Scientist: The target is a Mycobacteroides protein classed as a type VII secretion target, or possibly one domain of it. What is the site like?

Colleague: It is helical, with aromatic and aliphatic side chains alongside histidines and charged residues. The structures are computed, as is every verdict on whether a change strengthens, weakens or maintains binding; nothing is measured.

Scientist: The target sequence is: MTDLEVDLGLLPNHANAHGEVAGSYQQWASGGDAHVSDVQNTHGEVAGAFAAKLQTLQAARQERGNQGAERHQGVQQAITGTLKDFSEGVEQSVDKYKRVSEGM

The starting minibinder, our initial baseline, is: NALVDFVKHMIPLIKKEMESPIDGDLTDAMADALLDFIEENMLDDDDDDDDDDKKEKKKVVKKAKKIIKKLKKKKQ

Predicted starting complex, target first:
């Protein structure tokens, strides 16, 4: 209905979503090991050179999956840090205001 | 025969990865690796195949190429 009802309270949900995407990248990266094992266990003699190529692709998959996870964890950490900095700034302003009013 | 069984095994794996790819370049590379395997091992003259095996081999090869081509186009 109105976008004005969306507030800073949704930023933790965005941070959590990035963490979940990071976990999905890690899970995807690990899944390639299962593919290599599956091919070797079921068709290893026939698959031959394909299994070797799949191992090379698994190394690249691991690297790219880890990089994707790091990017999303980095965004999650940036959002969390921004929320922490905002909360600390508000706290400091409230404390400063209290000192001024009490000193009167 | 065993080659046909291997390609039949790989088709659903590649389809699953290509339908929800986290990294499309790597799933494309895996699909291309299967196509290269087919070209290196299944499209040569077959000394041991009979007519039924040859027909099934061509059918499976056509199916694999069709699915991979369709999935690569869909991702664009």
């Amino acid at each position: 209905m109105t976008d004005l009802e969306v507030d800073l309270g949704l930023l933790p949900n965005h941070a959590n979503a990035h963490g979940e995407v990071a976990g999905s990248y890690q899970q995807w990266a690990s899944g390639g090991d299962a593919h290599v094992s599956d091919v070797q266990n079921t068709h290893g003699e026939v698959a031959g050179a394909f299994a070797a190529k799949l191992q090379t692709l698994q190394a690249a998959r691991q690297e790219r999956g880890n990089q994707g996870a790091e990017r999303h964890q980095g965004v999650q950490q940036a959002i969390t840090g921004t929320l922490k900095d905002f909360s600390e700034g508000v706290e400091q302003s409230v404390d400063k205001y209290k000192r001024v009013s009490e000193g009167m | 025969n065993a080659l046909v069984d291997f390609v039949k095994h790989m088709i659903p794996l590649i389809k699953k990865e290509m339908e929800s790819p986290i990294d499309g370049d790597l799933t494309d590379a895996m699909a291309d690796a299967l196509l290269d395997f087919i070209e290196e091992n299944m499209l040569d003259d077959d000394d041991d195949d009979d007519d039924d095996d040859k027909k099934e081999k061509k059918k499976v090869v056509k199916k694999a190429k069709k699915i991979i081509k369709k999935l690569k186009k869909k991702k664009q």

Its position on the target is uncertain, so it has no contacts to go by. Take F6L in binder helix 1, with L26M and M30Q in helix 2. Is this design predicted to retain less affinity than the baseline?

Colleague: Yes, less. It still finds no reliable placement, so contacts cannot explain the drop.

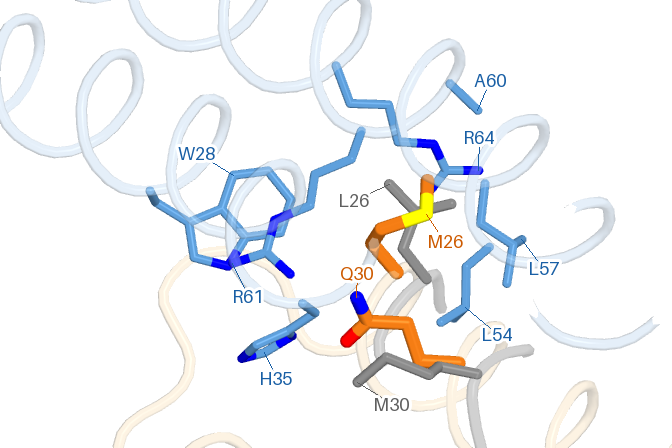
L26M and M30Q near target Trp28, Leu54 and Leu57, with old side chains gray, new ones orange and target residues blue. Each close-up shows one of several predicted models, with close polar atoms joined by dashes; the text counts only contacts that most of the models share.

Scientist: From the start again, take M10S in helix 1, with L26E and D36E in helix 2. Is the prediction gain, loss or neutral?

Colleague: Loss, with the pose still unresolved. Giving up two hydrophobic side chains may remove useful surface, but that is a guess.

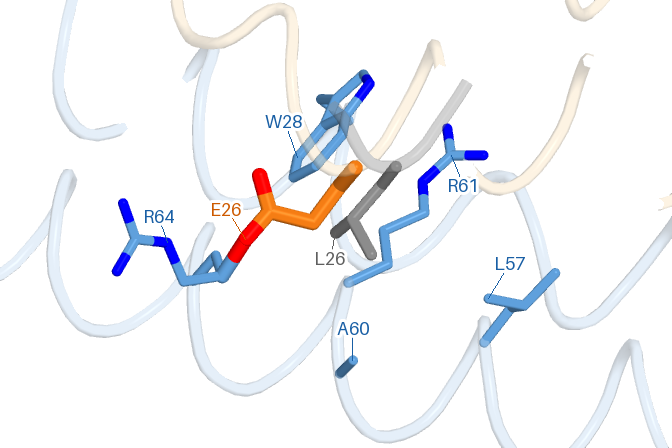
L26E near target Trp28, Leu57, Arg61 and Arg64.

Scientist: Which way should affinity shift with A2V and F6Y in helix 1, plus I22A in the following loop?

Colleague: Downward, by prediction. There is again no trustworthy interface to interpret, and the start remains the baseline.

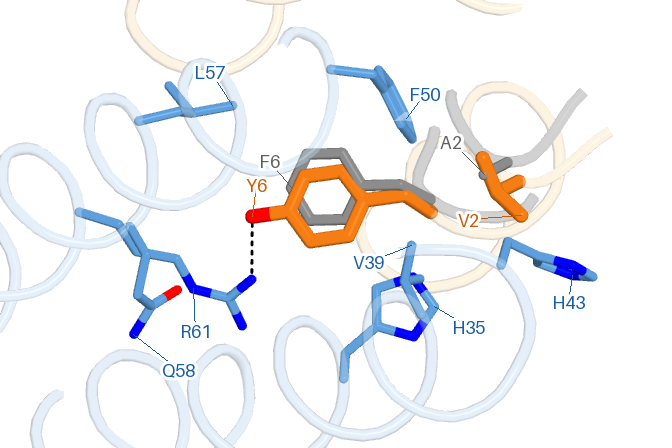
F6Y and A2V near target Val39, His43 and Phe50, with the old binder laid onto the new pose.

Scientist: Is predicted binding gained or reduced with L26I, D28V and D32N, all in helix 2?

Colleague: Gained, and this becomes the baseline. A defined pose appears, with binder Ile26 against target Trp28, Ala60, Arg61 and Arg64. Branched isoleucine may fit well between the indole ring and the arginine stems. Binder Val28 and Asn32 make no lasting contact, but shedding two negative charges could also help, so the credit is shared.

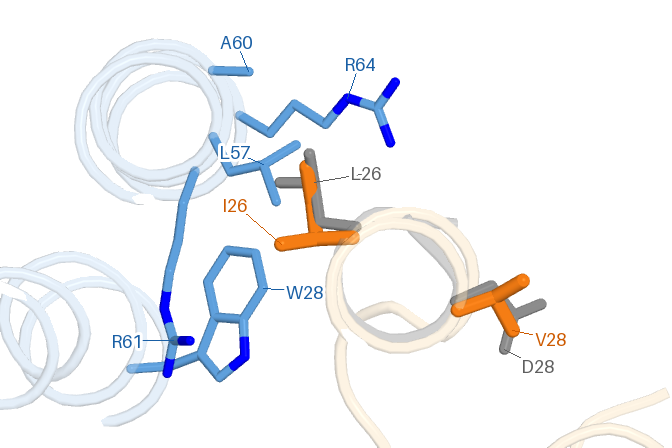
L26I and D28V near target Trp28, Ala60, Arg61 and Arg64.

Scientist: Now F6L, L13I, S20N and A33L. Binder Phe6 lies against target Val39, His43, Ala47 and Phe50. Binder Leu13 meets target His35, the loop's Ser20 grazes target Trp28, and binder Ala33 touches target Phe50. Is modelled binding tighter or looser?

Colleague: Tighter, so all four carry forward. Binder Leu6 and Ile13 keep their predecessors' partners, while Asn20 has none. The larger Leu33 reaches target Lys53, Leu54 and Leu57, plausibly burying more hydrophobic surface, though no mutation is isolated. Elsewhere, binder Ile26 gains target Leu57 and binder Glu40 pairs with target Lys53, while binder Met30 and Phe37 lose target Leu54 and Ala47, respectively.

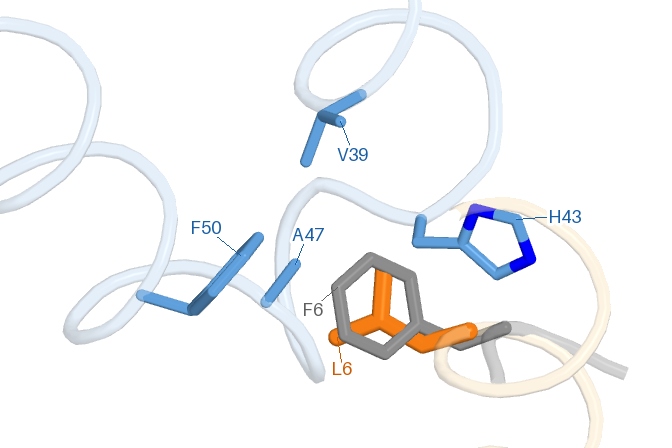
F6L among target Val39, His43, Ala47 and Phe50.

Scientist: E40D shortens that helix 2 glutamate, the one bridging to target Lys53. Does predicted binding get worse or better?

Colleague: Most likely neither, and the baseline stands. The aspartate loses the salt bridge, which suggests the pair contributes little, perhaps because water competes for both charges.

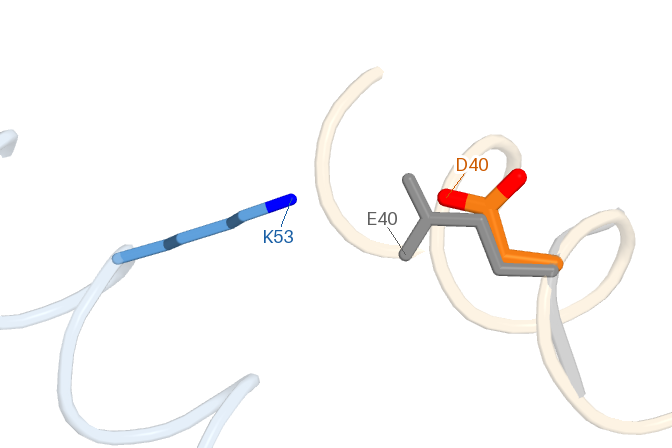
E40D beside target Lys53.

Scientist: Consider E17Q, D23Q, I26V and L33M. Binder Glu17, in helix 1, rests against and hydrogen-bonds to target His35 and pairs with target Arg61. The loop's Asp23 touches target Trp28 and pairs with target Arg64. Binder Ile26 and Leu33 flank target Leu57. Is less affinity expected?

Colleague: Yes, far less, and the pose becomes uncertain. Neutralizing both arginine partners is a plausible cause, but two hydrophobic contacts change at the same time.

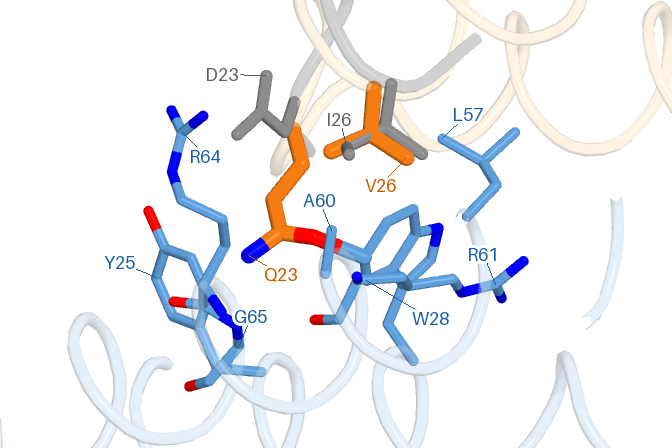
I26V and D23Q near target Tyr25, Trp28, Arg61 and Arg64.

Scientist: Take L3I, L6E, L33M and F37W. Binder Leu3 brushes target Val46, binder Leu6 and Phe37 both touch target Phe50, and binder Leu33 covers target Lys53, Leu54 and Leu57. Predicted gain, loss or neutral?

Colleague: A large loss, with no dependable placement. Glutamate at position 6 would put a charge against a largely nonpolar patch, and tryptophan might crowd it. L33M recurs from the previous design, so it is also a suspect.

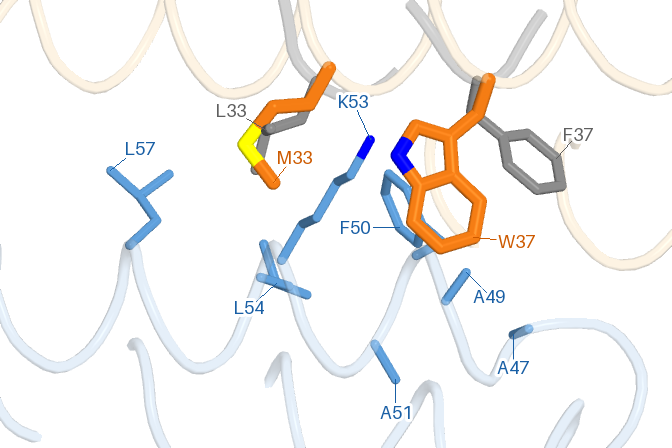
L33M and F37W near target Phe50, Lys53, Leu54 and Leu57, with the variant laid onto the earlier design's pose.

Scientist: L34R replaces a helix 2 leucine touching target Phe50. Which way does predicted affinity move?

Colleague: Sharply downward, and this mutation alone unsettles the pose. A long, charged side chain probably fits poorly here, either at the interface or between the binder's own helices.

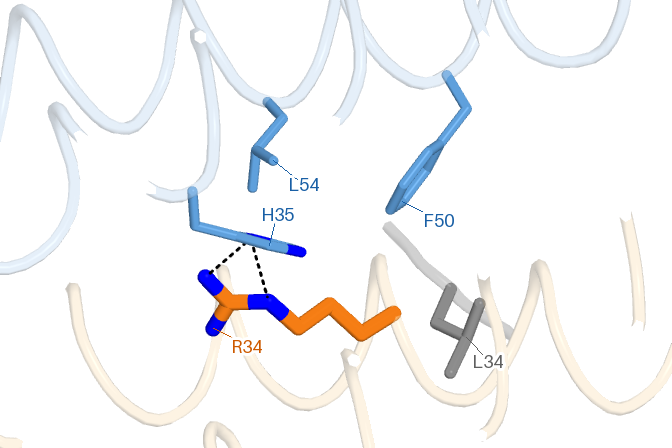
L34R near target His35, Phe50 and Leu54.

Scientist: Next are L3M, D5R, L6I and F37E. Binder Leu3 and Asp5 skim target Val46 and His43, respectively. Binder Leu6 spans target Val39, His43, Ala47 and Phe50, and binder Phe37 also meets that phenylalanine. Is computed binding gained or reduced?

Colleague: Neither, so the baseline stays. Binder Met3 makes no firm contact, Arg5 leans on target His43, and binder Ile6 keeps only target Ala47 and Phe50. Binder Glu37 still touches target Phe50, suggesting an aromatic ring is optional there. New contacts from binder His9 and Met10 may offset losses, including binder Ala2's contact with target Val46.

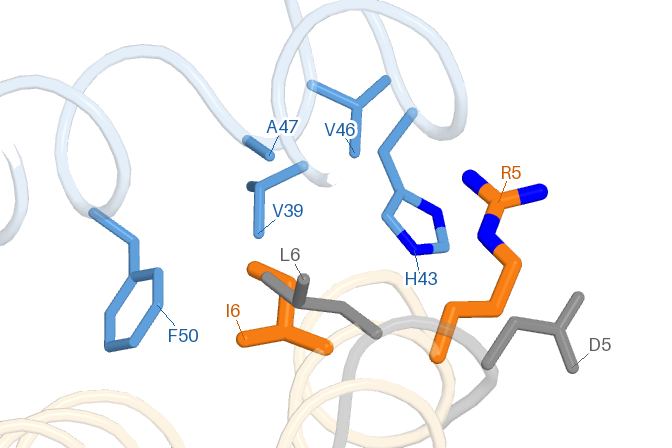
L6I and D5R near target Val39, His43, Ala47 and Phe50.

Scientist: A2P changes that alanine at the start of helix 1, against target Val46. Tighter or looser in the model?

Colleague: Tighter, giving a new baseline. Binder Pro2 keeps the same partner, binder His9 gains target Val39, and binder Ile26 loses target Ala60. Proline is well accommodated in a helix's first turn, so it may steady this end while offering a nonpolar ring.

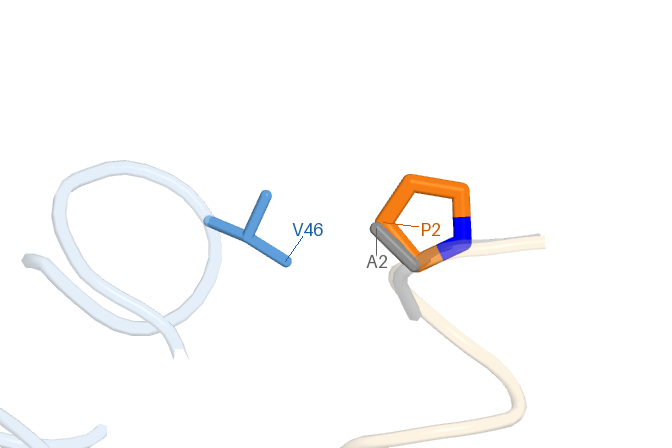
A2P beside target Val46.

Scientist: What about P12G in helix 1, E39D in helix 2, and L71V and K75N in helix 3? None of the old residues consistently touches the target. Is the prediction worse or better?

Colleague: Better, and these are kept. The new residues make no lasting contact either. Binder Met10 gains target Leu54, while binder His9 loses a hydrogen bond to target Asp38 and binder Leu34 leaves target Phe50. Removing a mid-helix proline might let helix 1 settle differently, but the contacts don't establish a cause.

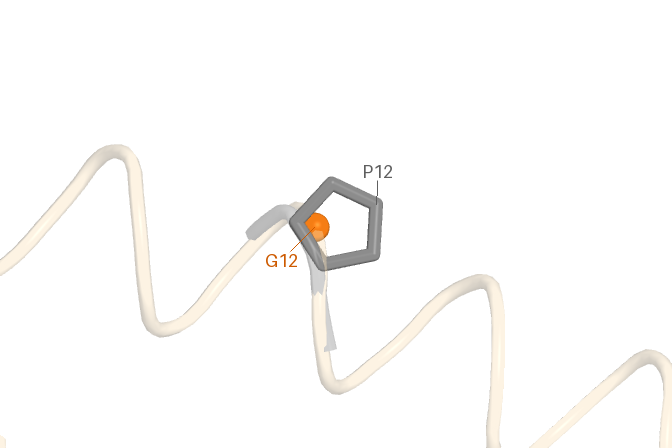
P12G, with no target residue close enough to be drawn.

Scientist: Binder Leu6 now rests on target His43, Ala47 and Phe50. Does L6Q retain less predicted affinity?

Colleague: Yes, less. The glutamine still meets target His43 and Ala47, even hydrogen-bonding to the Ala47 backbone, but it loses target Phe50. Binder Met10 also loses target Leu54, though binder Met30 gains target Leu57. The hydrogen bond apparently cannot repay the lost hydrophobic contact, so leucine stays.

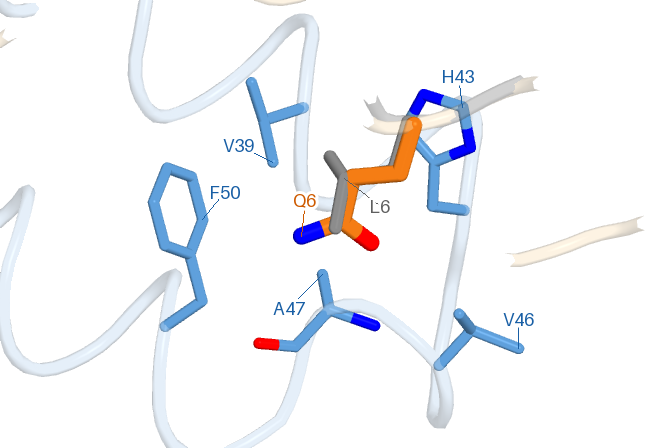
L6Q among target His43, Ala47 and Phe50.

Scientist: Take L3I, I26V, L33I and F37Y. Binder Leu3 grazes target Val46, and binder Ile26 meets target Trp28, Leu57, Arg61 and Arg64. Binder Leu33 covers target Lys53, Leu54 and Leu57, and binder Phe37 touches target Phe50. Modelled gain, loss or neutral?

Colleague: Neutral, leaving the baseline unchanged. Positions 3 and 37 keep their partners, binder Val26 loses target Arg64, and binder Ile33 trades target Leu54 for Phe50. Similar hydrophobic shapes seem acceptable, so I26V alone is unlikely to explain the earlier collapse alongside E17Q, D23Q and L33M.

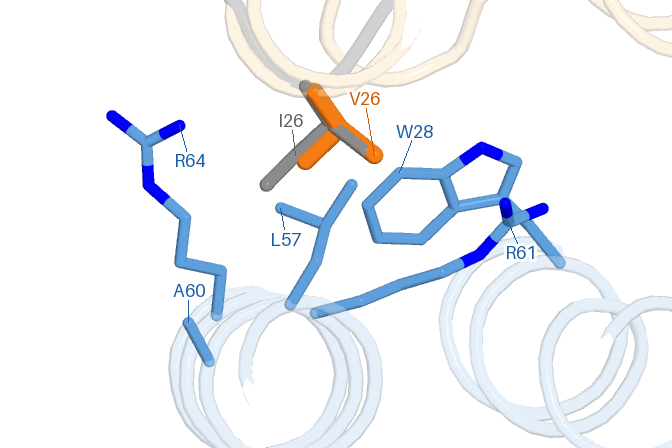
I26V near target Trp28, Leu57, Arg61 and Arg64.

Scientist: Now L6Y, H9Y, E17V and L33I. Binder Leu6 and Leu33 sit as before. Binder His9 touches target Asp38 and Val39 and hydrogen-bonds to target His43, while binder Glu17 engages target His35 and Arg61. Which direction is predicted for affinity?

Colleague: Steeply downward, with no reliable pose. L33I was just tolerated, which points toward helix 1. The tyrosines may crowd the interface, and valine cannot make glutamate's polar bonds, but these effects aren't separated.

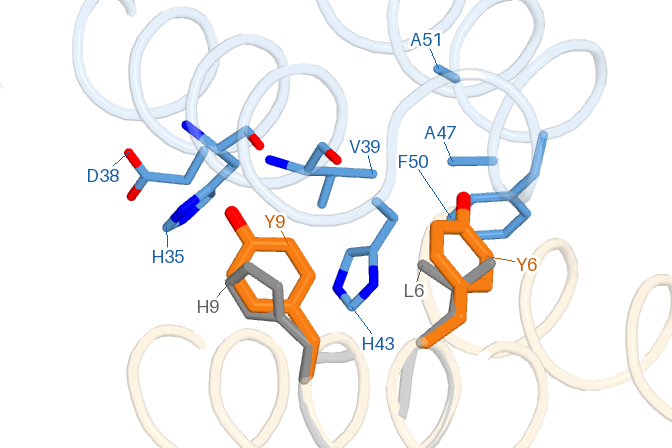
L6Y and H9Y near target Val39, His43 and Phe50, with the variant laid onto the earlier design's pose.

Scientist: Consider D25K and A31G in helix 2, with D51E and I68V in helix 3. Only binder Asp25 holds onto the target, through a salt bridge to Arg64. Is expected binding gained or reduced?

Colleague: Neither, and the baseline holds. Binder Lys25 puts a positive charge near target Arg64, while the other three still make no lasting contact. That bridge seems dispensable, perhaps because binder Asp23 also pairs with the arginine.

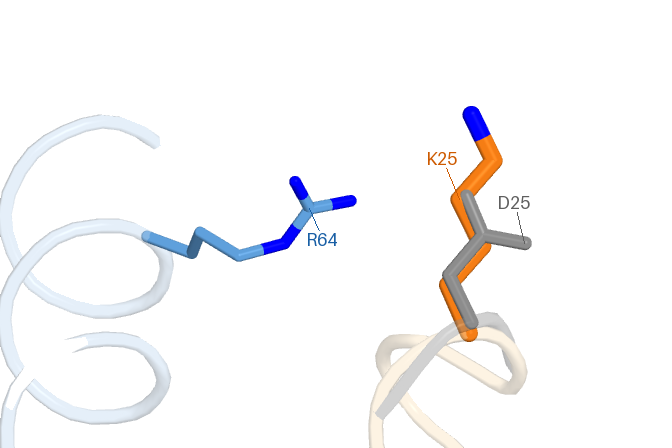
D25K beside target Arg64.

Scientist: I22Y replaces the loop isoleucine lying against target Tyr25 and Trp28. Is predicted binding tighter or looser?

Colleague: About the same, so isoleucine stays. The tyrosine keeps both partners and adds target Ser24. There seems to be room for a ring, but little reward.

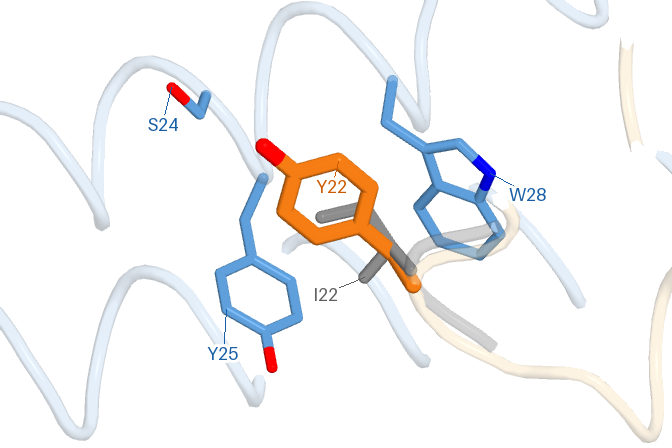
I22Y near target Ser24, Tyr25 and Trp28.

Scientist: Which design is best overall?

Colleague: The one combining L26I, D28V and D32N; F6L, L13I, S20N and A33L; A2P; and P12G, E39D, L71V and K75N. It has a confidently modelled interface and is predicted to bind far better than the start.

Its sequence is: NPLVDLVKHMIGIIKKEMENPIDGDITVAMANLLLDFIDENMLDDDDDDDDDDKKEKKKVVKKAKKIIKKVKKKNQ

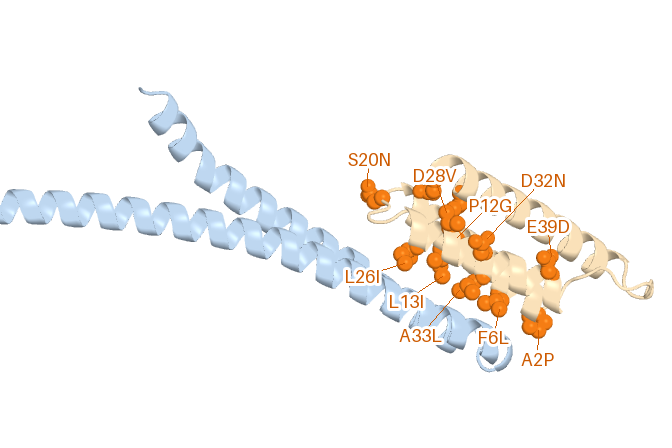
The final complex, with the target pale blue, the binder pale orange and side chains that differ from the start as orange spheres.

Scientist: So what does this target want from a binder?

Colleague: The predictions favor hydrophobic coverage from two helices and their connecting loop. In helix 1, that means binder Pro2 on target Val46, an aliphatic residue at 6 on target Ala47 and Phe50, and binder Met10 and Ile13 on target Leu54 and His35, respectively. Loop position 22 accepts isoleucine or tyrosine against target Tyr25 and Trp28. In helix 2, branched hydrophobic residues at 26 and 33, with Ala29, cover target Leu57 and its neighbors, while position 37 is permissive.

They also favor keeping binder His9 by target His43, and binder Glu17 and Asp23 by target Arg61 and Arg64, although these were changed only in combinations. The salt bridges from binder positions 25 and 40 look optional. Avoid a polar side chain at 6 and arginine at 34, and be wary of methionine at 33 and tyrosines in the contact face of helix 1.